# Changes to an antibody Fv against a Pseudomonas DUF1652 domain-containing protein

Target: MAGYGLSSLEIKALLERVFLPDLCRCISRDNDNMDLTLISAEDPSVYVRVPGISLRSLDSSRAIADLVAQVKGLLVARKEAVGLDLPRKMKK

Starting Fv, numbered sequentially along each chain: VH: EVQLVESGGGLIQPGGSLRLSCSASEFEEDEAEMTWVRQAPGKGLEWVSIIEIVGHTNYADSVKGRFSISRDDSRNTLYLQMNSLRAEDTAVYYCARRLIEVYLDGGVRVKEIWGQGTMVTVSS VL: QSALTQPPSASGSPGQSVTISCTGTRSDVGKYNYISWYQQHPGKAPKLIISENSNRQSGVPARFSGSKSGNRASLTVSGLQTEDEADYYCSSRARKTRTYVFGTGTKVTVL

Co-folded model of the target and the binder:
């Protein structure tokens, strides 16, 4: 049972929408935990897989928003680490 | 721990076809990258093909148009269909599964496992 | 031709250090891509030992270290031991073509 009036299925659907255009896939291990994979739309070989997210901890809009921001930050860090070319290396 | 087992290797004449399978010892719902890598006797490793998490496939130039990678996620099995085989395709074929886990604190763990290989010999 | 070139062999006595280079020959493979290192003993499957240039995998001894600068990556085995005698391969992704490549391979001999 997910918290704050949303079922686990509703939380997964929300997460899958809020990350667009990047592809979010959520897999439930049990009623309490899920694994989240966020795949870069720019290069689908670049992704982050976050295991063991507590569904019970997603008990408010703020908790969900914090998770979303955190996972987006992980994907950005991952893109930088694997050298996705940002073509605007400006010279000054 | 998941183990990968390749099968379907053997002796085949040039121009023939074989289908290799790579089965996991345990069912996992996790999506992962899966690859085929080959090694001719006494030679180095050569990447052959990949199927990415989203299902996109790619191939080495040496096999493109002749080989096809696919998977059946419901049975946790990876396939390599090899057509129009040539002597230079003679090799041990390995499958490998890779998944990169990133924790909320930023820690990274790479989970990569390899099978022990299946031998394909293409000879008259 | 391989986009990643390694010396064909390297050797050292027990306790010495051996460094294996892996040099990219195409702009989209060596300069901006992560390098992985694999160890392969005779008759065995390859084993990932270093990922992402320098990240040592679980169970790999601390004497293995990796680094990368520009189009050149290096694997160093400090304090060489007899079980380190194996073939070593670097690997990377060719970003433009979304393909993967293995280096030419290095046979390490422990004298």
């Amino acid at each position: 049972m997910a918290g704050y009036g949303l079922s686990s299925l509703e939380i997964k659907a929300l997460l899958e929408r809020v990350f667009l255009p990047d592809l979010c896939r959520c897999i439930s291990r049990d009623n309490d935990n899920m694994d989240l994979t966020l795949i870069s739309a720019e290069d689908p070989s670049v992704y982050v897989r976050v295991p063991g997210i507590s569904l019970r901890s997603l008990d408010s809009s703020r908790a969900i928003a914090d998770l979303v921001a955190q996972v987006k930050g992980l994907l950005v860090a991952r893109k930088e680490a694997v050298g996705l070319d940002l073509p605007r290396k400006m010279k000054k | 721990e998941v183990q990968l087992v390749e099968s379907g290797g053997g002796l085949i004449q040039p121009g023939g076809s074989l289908r290799l399978s790579c089965s996991a010892s345990e069912f996992e719902e996790d999506e992962a990258e899966m690859t085929w890598v080959r090694q001719a006797p006494g030679k180095g490793l050569e990447w052959v093909s990949i199927i990415e998490i989203v299902g996109h496939t790619n191939y080495a130039d040496s096999v493109k148009g002749r080989f096809s990678i696919s998977r059946d996620d419901s049975r946790n099995t990876l396939y390599l269909q090899m057509n129009s085989l040539r002597a230079e395709d003679t090799a041990v074929y390995y499958c490998a599964r890779r998944l990169i886990e990133v924790y909320l604190d930023g820690g990274v763990r790479v989970k990569e496992i390899w099978g022990q290989g299946t031998m394909v010999t293409v000879s008259s | 031709q391989s986009a990643l070139t390694q010396p064909p062999s390297a050797s050292g006595s027990p306790g010495q250090s051996v460094t294996i280079s892996c040099t990219g020959t195409r702009s989209d493979v060596g300069k901006y891509n992560y390098i992985s290192w694999y160890q392969q003993h005779p008759g065995k499957a390859p084993k990932l030992i270093i990922s992402e240039n320098s990240n040592r995998q679980s169970g790999v001894p601390a004497r293995f270290s990796g680094s990368k600068s520009g189009n050149r990556a290096s694997l160093t085995v400090s304090g060489l031991q007899t079980e380190d005698e194996a073939d070593y391969y670097c690997s990377s992704r060719a970003r433009k073509t979304r393909t993967y490549v293995f280096g030419t391979g290095t046979k390490v001999t422990v004298l």

All structures were computed, and effects on binding were inferred from those models rather than measured.

## Round 1: VH E33A/I53Y and VL E52R

VH E33 (CDR-H1) and I53 (CDR-H2) rested against target Y47, while VL E52 (CDR-L2) formed a salt bridge with target R78. Once these changes were introduced, the Fv became a far weaker predicted binder, and the baseline stood. No reliable complex emerged. Placing arginine opposite R78 may have caused repulsion, but the changes were not tested separately.

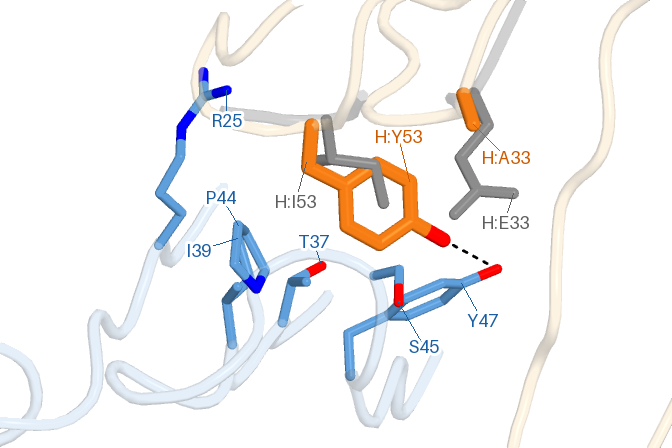
VH E33A/I53Y near target I39 and Y47, with old side chains gray, new ones orange and target residues blue. Each close-up shows one of several predicted models, with close polar atoms joined by dashes; the text goes by what most predictions agree on, which may be fewer bonds.

## Round 2: VH D30W/E31W/G106Q

In CDR-H1, VH D30 formed salt bridges with target R29 and R49, and E31 with target R25. VH G106 (CDR-H3) grazed target L74. The predicted consequence for binding was a loss, and the changes were dropped. VH W31 lay against R25, W30 and Q106 found no lasting partner, and L104 left target L67 and Q70. Removing acids from this arginine-rich surface probably contributed.

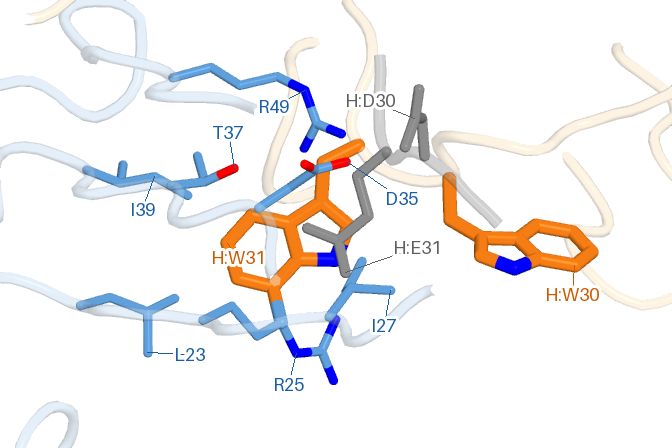
VH D30W/E31W beside target R25, D35 and R49.

## Round 3: VL R93K

VL R93 (CDR-L3) made a salt bridge with target D43 and a hydrogen bond to target S45. Predicted binding improved with lysine, giving a new baseline. VL K93 kept only the bond to S45, and VL R95 lost its hydrogen bond to the target G83 backbone. These contacts did not explain the gain.

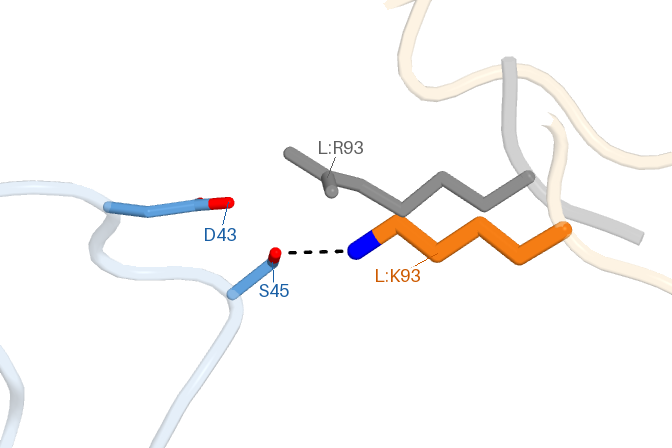
VL R93K beside target D43 and S45.

## Round 4: VH I53T

VH I53 packed against the ring of target Y47. Threonine loosened the modelled grip and was not kept. VH T53 touched target I39 instead, L99 also lost Y47, and framework R75 came near the like-charged target R25. The smaller, more polar side chain probably covered the ring less well.

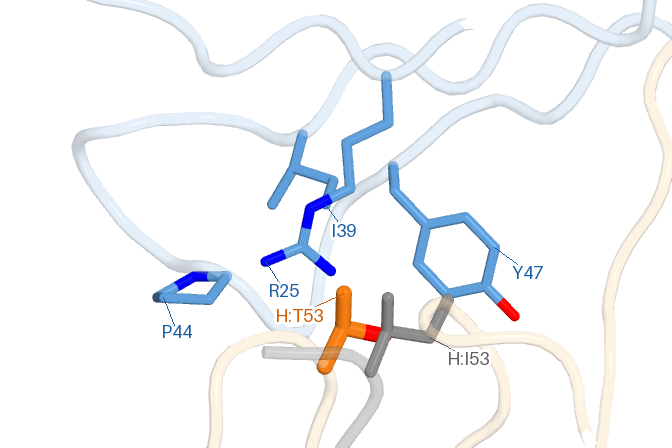
VH I53T among target R25, I39 and Y47.

## Round 5: VH M34E

VH M34 (CDR-H1) had no persistent contact with the target. With glutamate in place, the Fv became a tighter predicted binder and the new baseline. VH E34 made no steady contact either, but E31 gained a hydrogen bond to target T37 and a salt bridge with target R49. The effect was probably indirect, perhaps through repositioning of the loop.

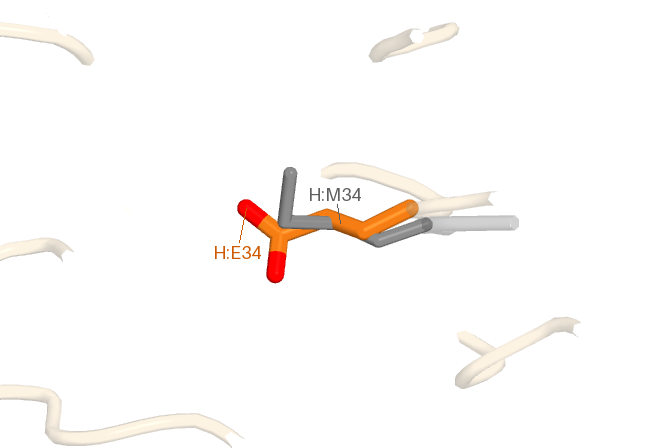
VH M34E, with no target residue close enough to be drawn.

## Round 6: VH I100T/E101D and VL N33S

In CDR-H3, VH I100 packed against target Y47 and hydrogen-bonded to it through the backbone, while E101 touched target P51. VL N33 (CDR-L1) had no regular partner. The result was a gain in predicted binding, and the set joined the baseline.

VH D101 kept P51 and added a salt bridge with target R49. VH T100 only brushed target Y47, R49 and R78, VH L99 lost its packing with Y47, and VL S33 remained without steady contact. The shorter acid may have reached R49 more favorably, though no change was isolated.

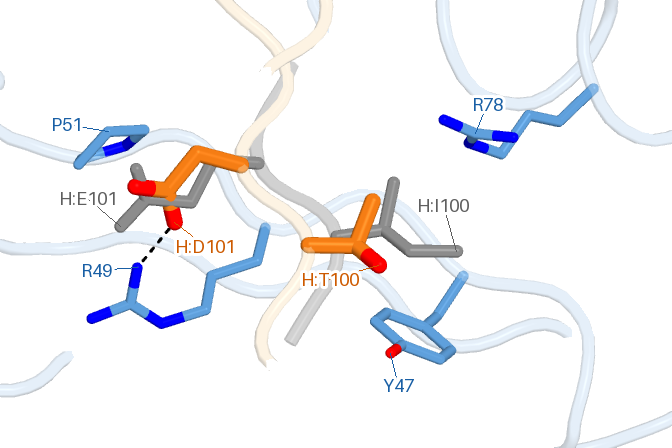
VH I100T/E101D near target Y47, R49, P51 and R78.

## Round 7: VH E31Y

VH E31 now bridged target R25 and R49, packed against target I27 and T37, and hydrogen-bonded to T37. Predicted binding suffered with tyrosine, so the baseline held. VH Y31 only leaned on R25, and I53 lost its backbone hydrogen bond to that residue. A neutral ring probably could not replace a carboxylate between arginines.

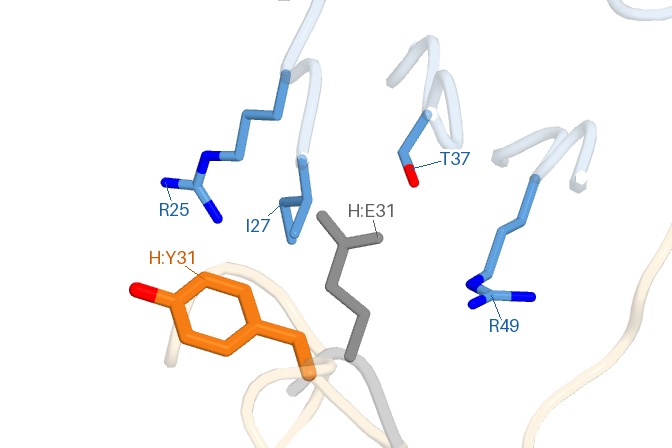
VH E31Y among target R25, I27, T37 and R49.

## Round 8: VH E31D/L99V/D101T

VH E31 spanned target R25 and R49. In CDR-H3, L99 packed against R49 and D101 paired with its charge. The combination loosened the computed grip and was set aside. VH D31 retained target R25 and T37 but no longer reached R49. VH V99 still touched R49, while T101 offered it a hydrogen bond in place of the salt bridge. Reduced charge pairing at R49 was a plausible shared cause.

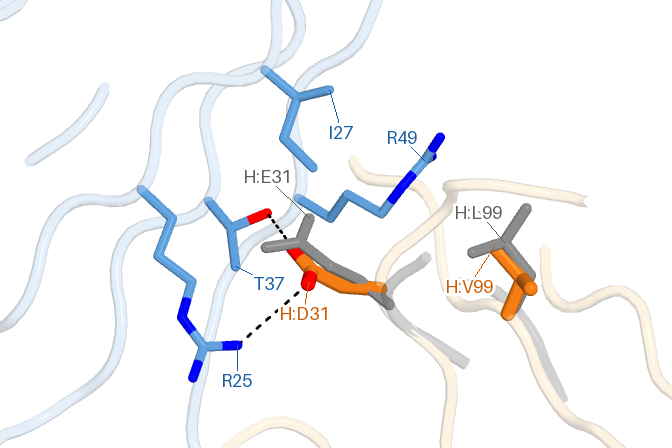
VH E31D/L99V near target R25, T37 and R49.

## Round 9: VH E28N/I53W/Y103M

VH E28 (CDR-H1) lacked a steady contact. VH I53 packed against target I39 and Y47, its backbone bonded to target R25, and VH Y103 (CDR-H3) lay on target P51. After these changes the Fv was a weaker predicted binder, and the baseline remained.

VH N28 still had no partner, M103 kept P51, and W53 touched R25, I39 and Y47 without the backbone bond. The Fv shifted on the target, with VH E33 leaving Y47 and VH E52 leaving target S45. Tryptophan's bulk may have displaced it, but the other changes could also have contributed.

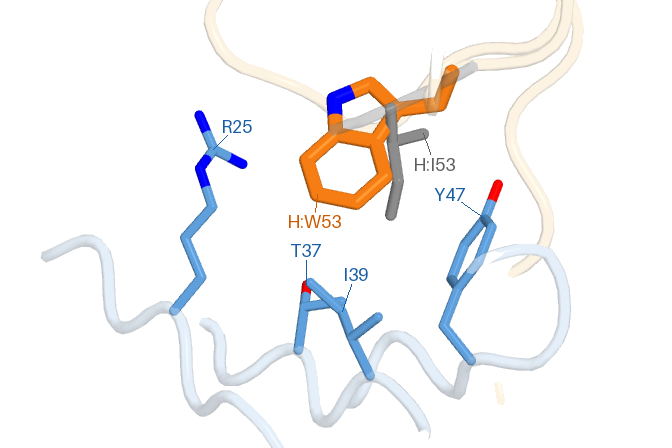
VH I53W among target R25, I39 and Y47.

## Round 10: VH D101P/V102I/L104I

VH D101 paired with target R49. VH V102 packed against target V48 and L74 and made a backbone-to-backbone hydrogen bond with R49, while VH L104 met target V50, L67 and Q70. The computed consequence was a large loss of binding, and the changes were discarded. The complex could not be modelled with confidence. Proline removed a charge and restricted the backbone, and the isoleucines altered the packing shape, so any of them could have disrupted CDR-H3.

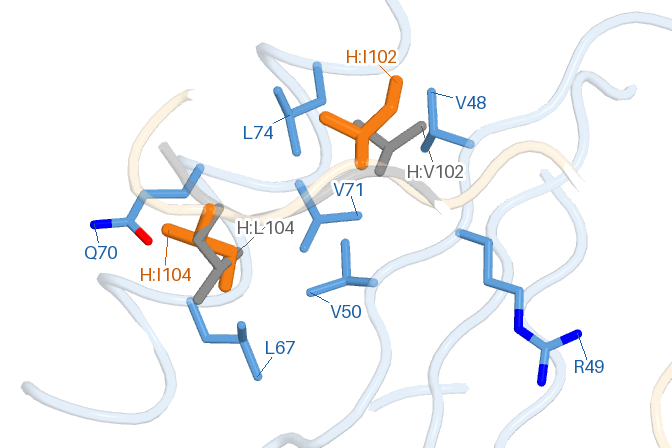
VH V102I/L104I beside target V48, V50, L67, Q70 and L74.

## Round 11: VH E31P

VH E31 linked target R25, I27, T37 and R49. With proline there, predicted binding suffered severely, and the baseline was retained. VH P31 touched only T37, VH E33 lost target Y47, and VL Y32 lost target V82 and G83. Beyond removing the charge, proline may have distorted CDR-H1.

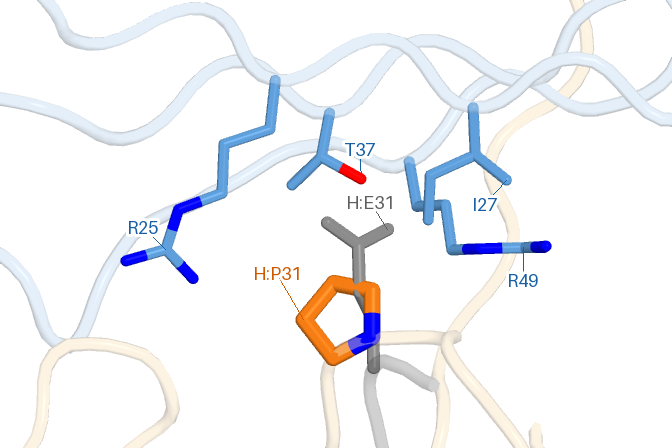
VH E31P near target R25, I27, T37 and R49.

## Round 12: VH E31L

VH E31 combined packing on target I27 and T37 with polar bonds to target R25, T37 and R49. Leucine loosened the predicted grip and was not adopted. VH L31 packed against R25, I27 and T37, but the polar bonds vanished, as did the VH I53 backbone bond to R25. Packing alone appeared insufficient here.

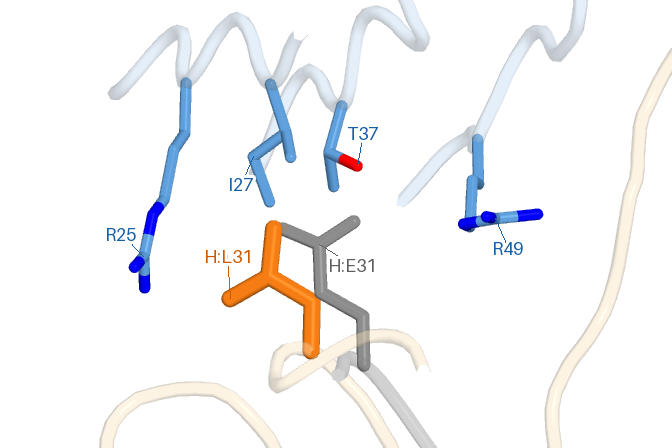
VH E31L among target R25, I27, T37 and R49.

## Round 13: VH T100D

VH T100 made only glancing contact with target Y47, R49 and R78. Once aspartate was introduced, the Fv became a weaker predicted binder, leaving the baseline unchanged. VH D100 made a backbone hydrogen bond to Y47 but no salt bridge, and VH K111 approached the like-charged R49. An unpaired acid may have been costly, although the contacts gave no clear answer.

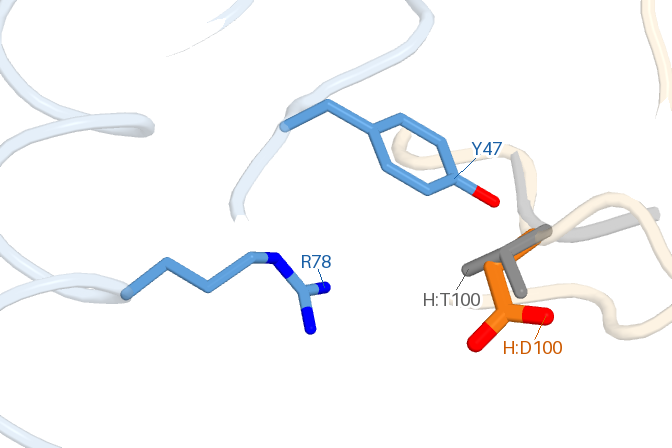
VH T100D near target Y47 and R78.

## Round 14: VH I53E

VH I53 covered target I39 and Y47 and bonded through its backbone to target R25. Glutamate brought a large loss in predicted binding and was not carried forward. VH E53 kept only Y47, and E31 lost its hold on target I27 and T37. A charge probably suited this nonpolar patch poorly.

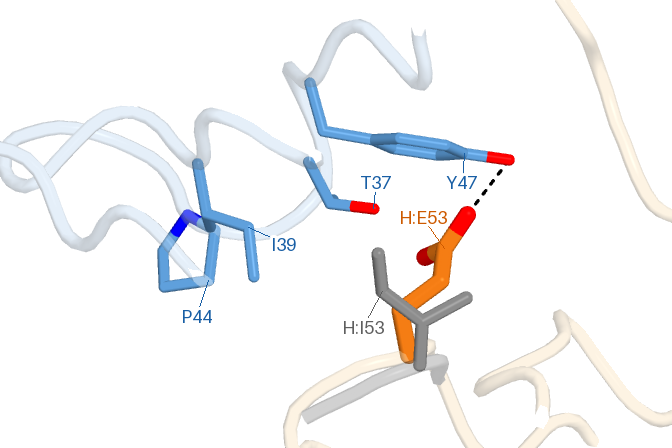
VH I53E beside target T37, I39 and Y47.

## Round 15: VL R98K

VL R98 (CDR-L3) formed a salt bridge with target D43. Predicted binding was essentially unaffected by lysine, and the baseline kept arginine. VL K98 preserved the bridge, although K93 lost its bond to target S45. Either positive side chain seemed adequate.

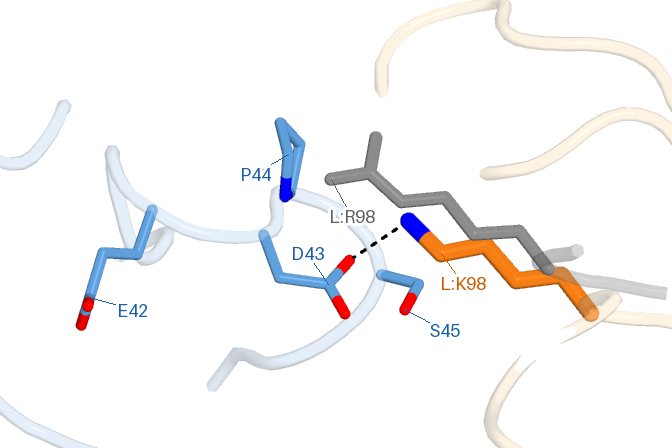
VL R98K near target D43 and S45.

## The resulting design

The best design came from round 6 and carried VH M34E/I100T/E101D and VL N33S/R93K. Its interface was modelled with confidence, and it was predicted to bind far better than the starting Fv.

Final sequence: VH: EVQLVESGGGLIQPGGSLRLSCSASEFEEDEAEETWVRQAPGKGLEWVSIIEIVGHTNYADSVKGRFSISRDDSRNTLYLQMNSLRAEDTAVYYCARRLTDVYLDGGVRVKEIWGQGTMVTVSS VL: QSALTQPPSASGSPGQSVTISCTGTRSDVGKYSYISWYQQHPGKAPKLIISENSNRQSGVPARFSGSKSGNRASLTVSGLQTEDEADYYCSSKARKTRTYVFGTGTKVTVL

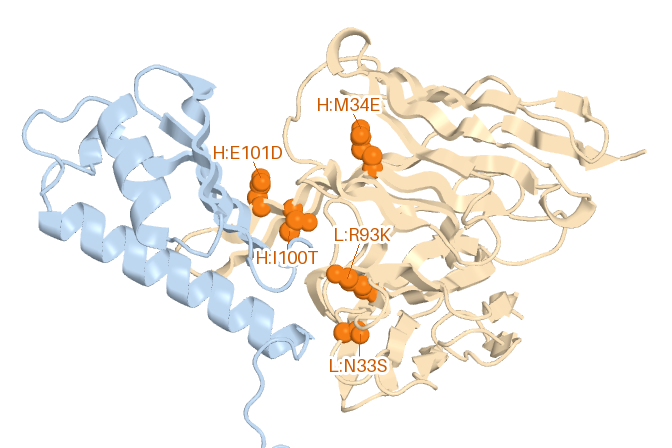
The whole final complex, with the target pale blue, the Fv pale orange and side chains that differ from the start as orange spheres.

## What the predictions favored

The models favored acids facing the target's strand arginines: VH D30 at R29, E31 between R25 and R49, and D101 at R49. VH E31 had the clearest support, since tyrosine, leucine and proline each lowered predicted binding on their own. At VH 53, isoleucine suited target I39 and Y47 better than threonine or glutamate, and aromatics appeared only in combinations that fared worse.

In CDR-H3, VH V102 and L104 supplied nonpolar packing between the target's V48–V50 strand and its helix, and V102 added backbone pairing with R49. Neither was varied alone. VL E52 paired with target R78, and either arginine or lysine at VL 98 served target D43. Lysine at VL 93 and glutamate at VH 34 were also favored, for less certain reasons.

The predictions argued against removing the acids that paired with target arginines, putting proline at VH 31, or adding acids at VH 53 and 100, where they found no charged partner.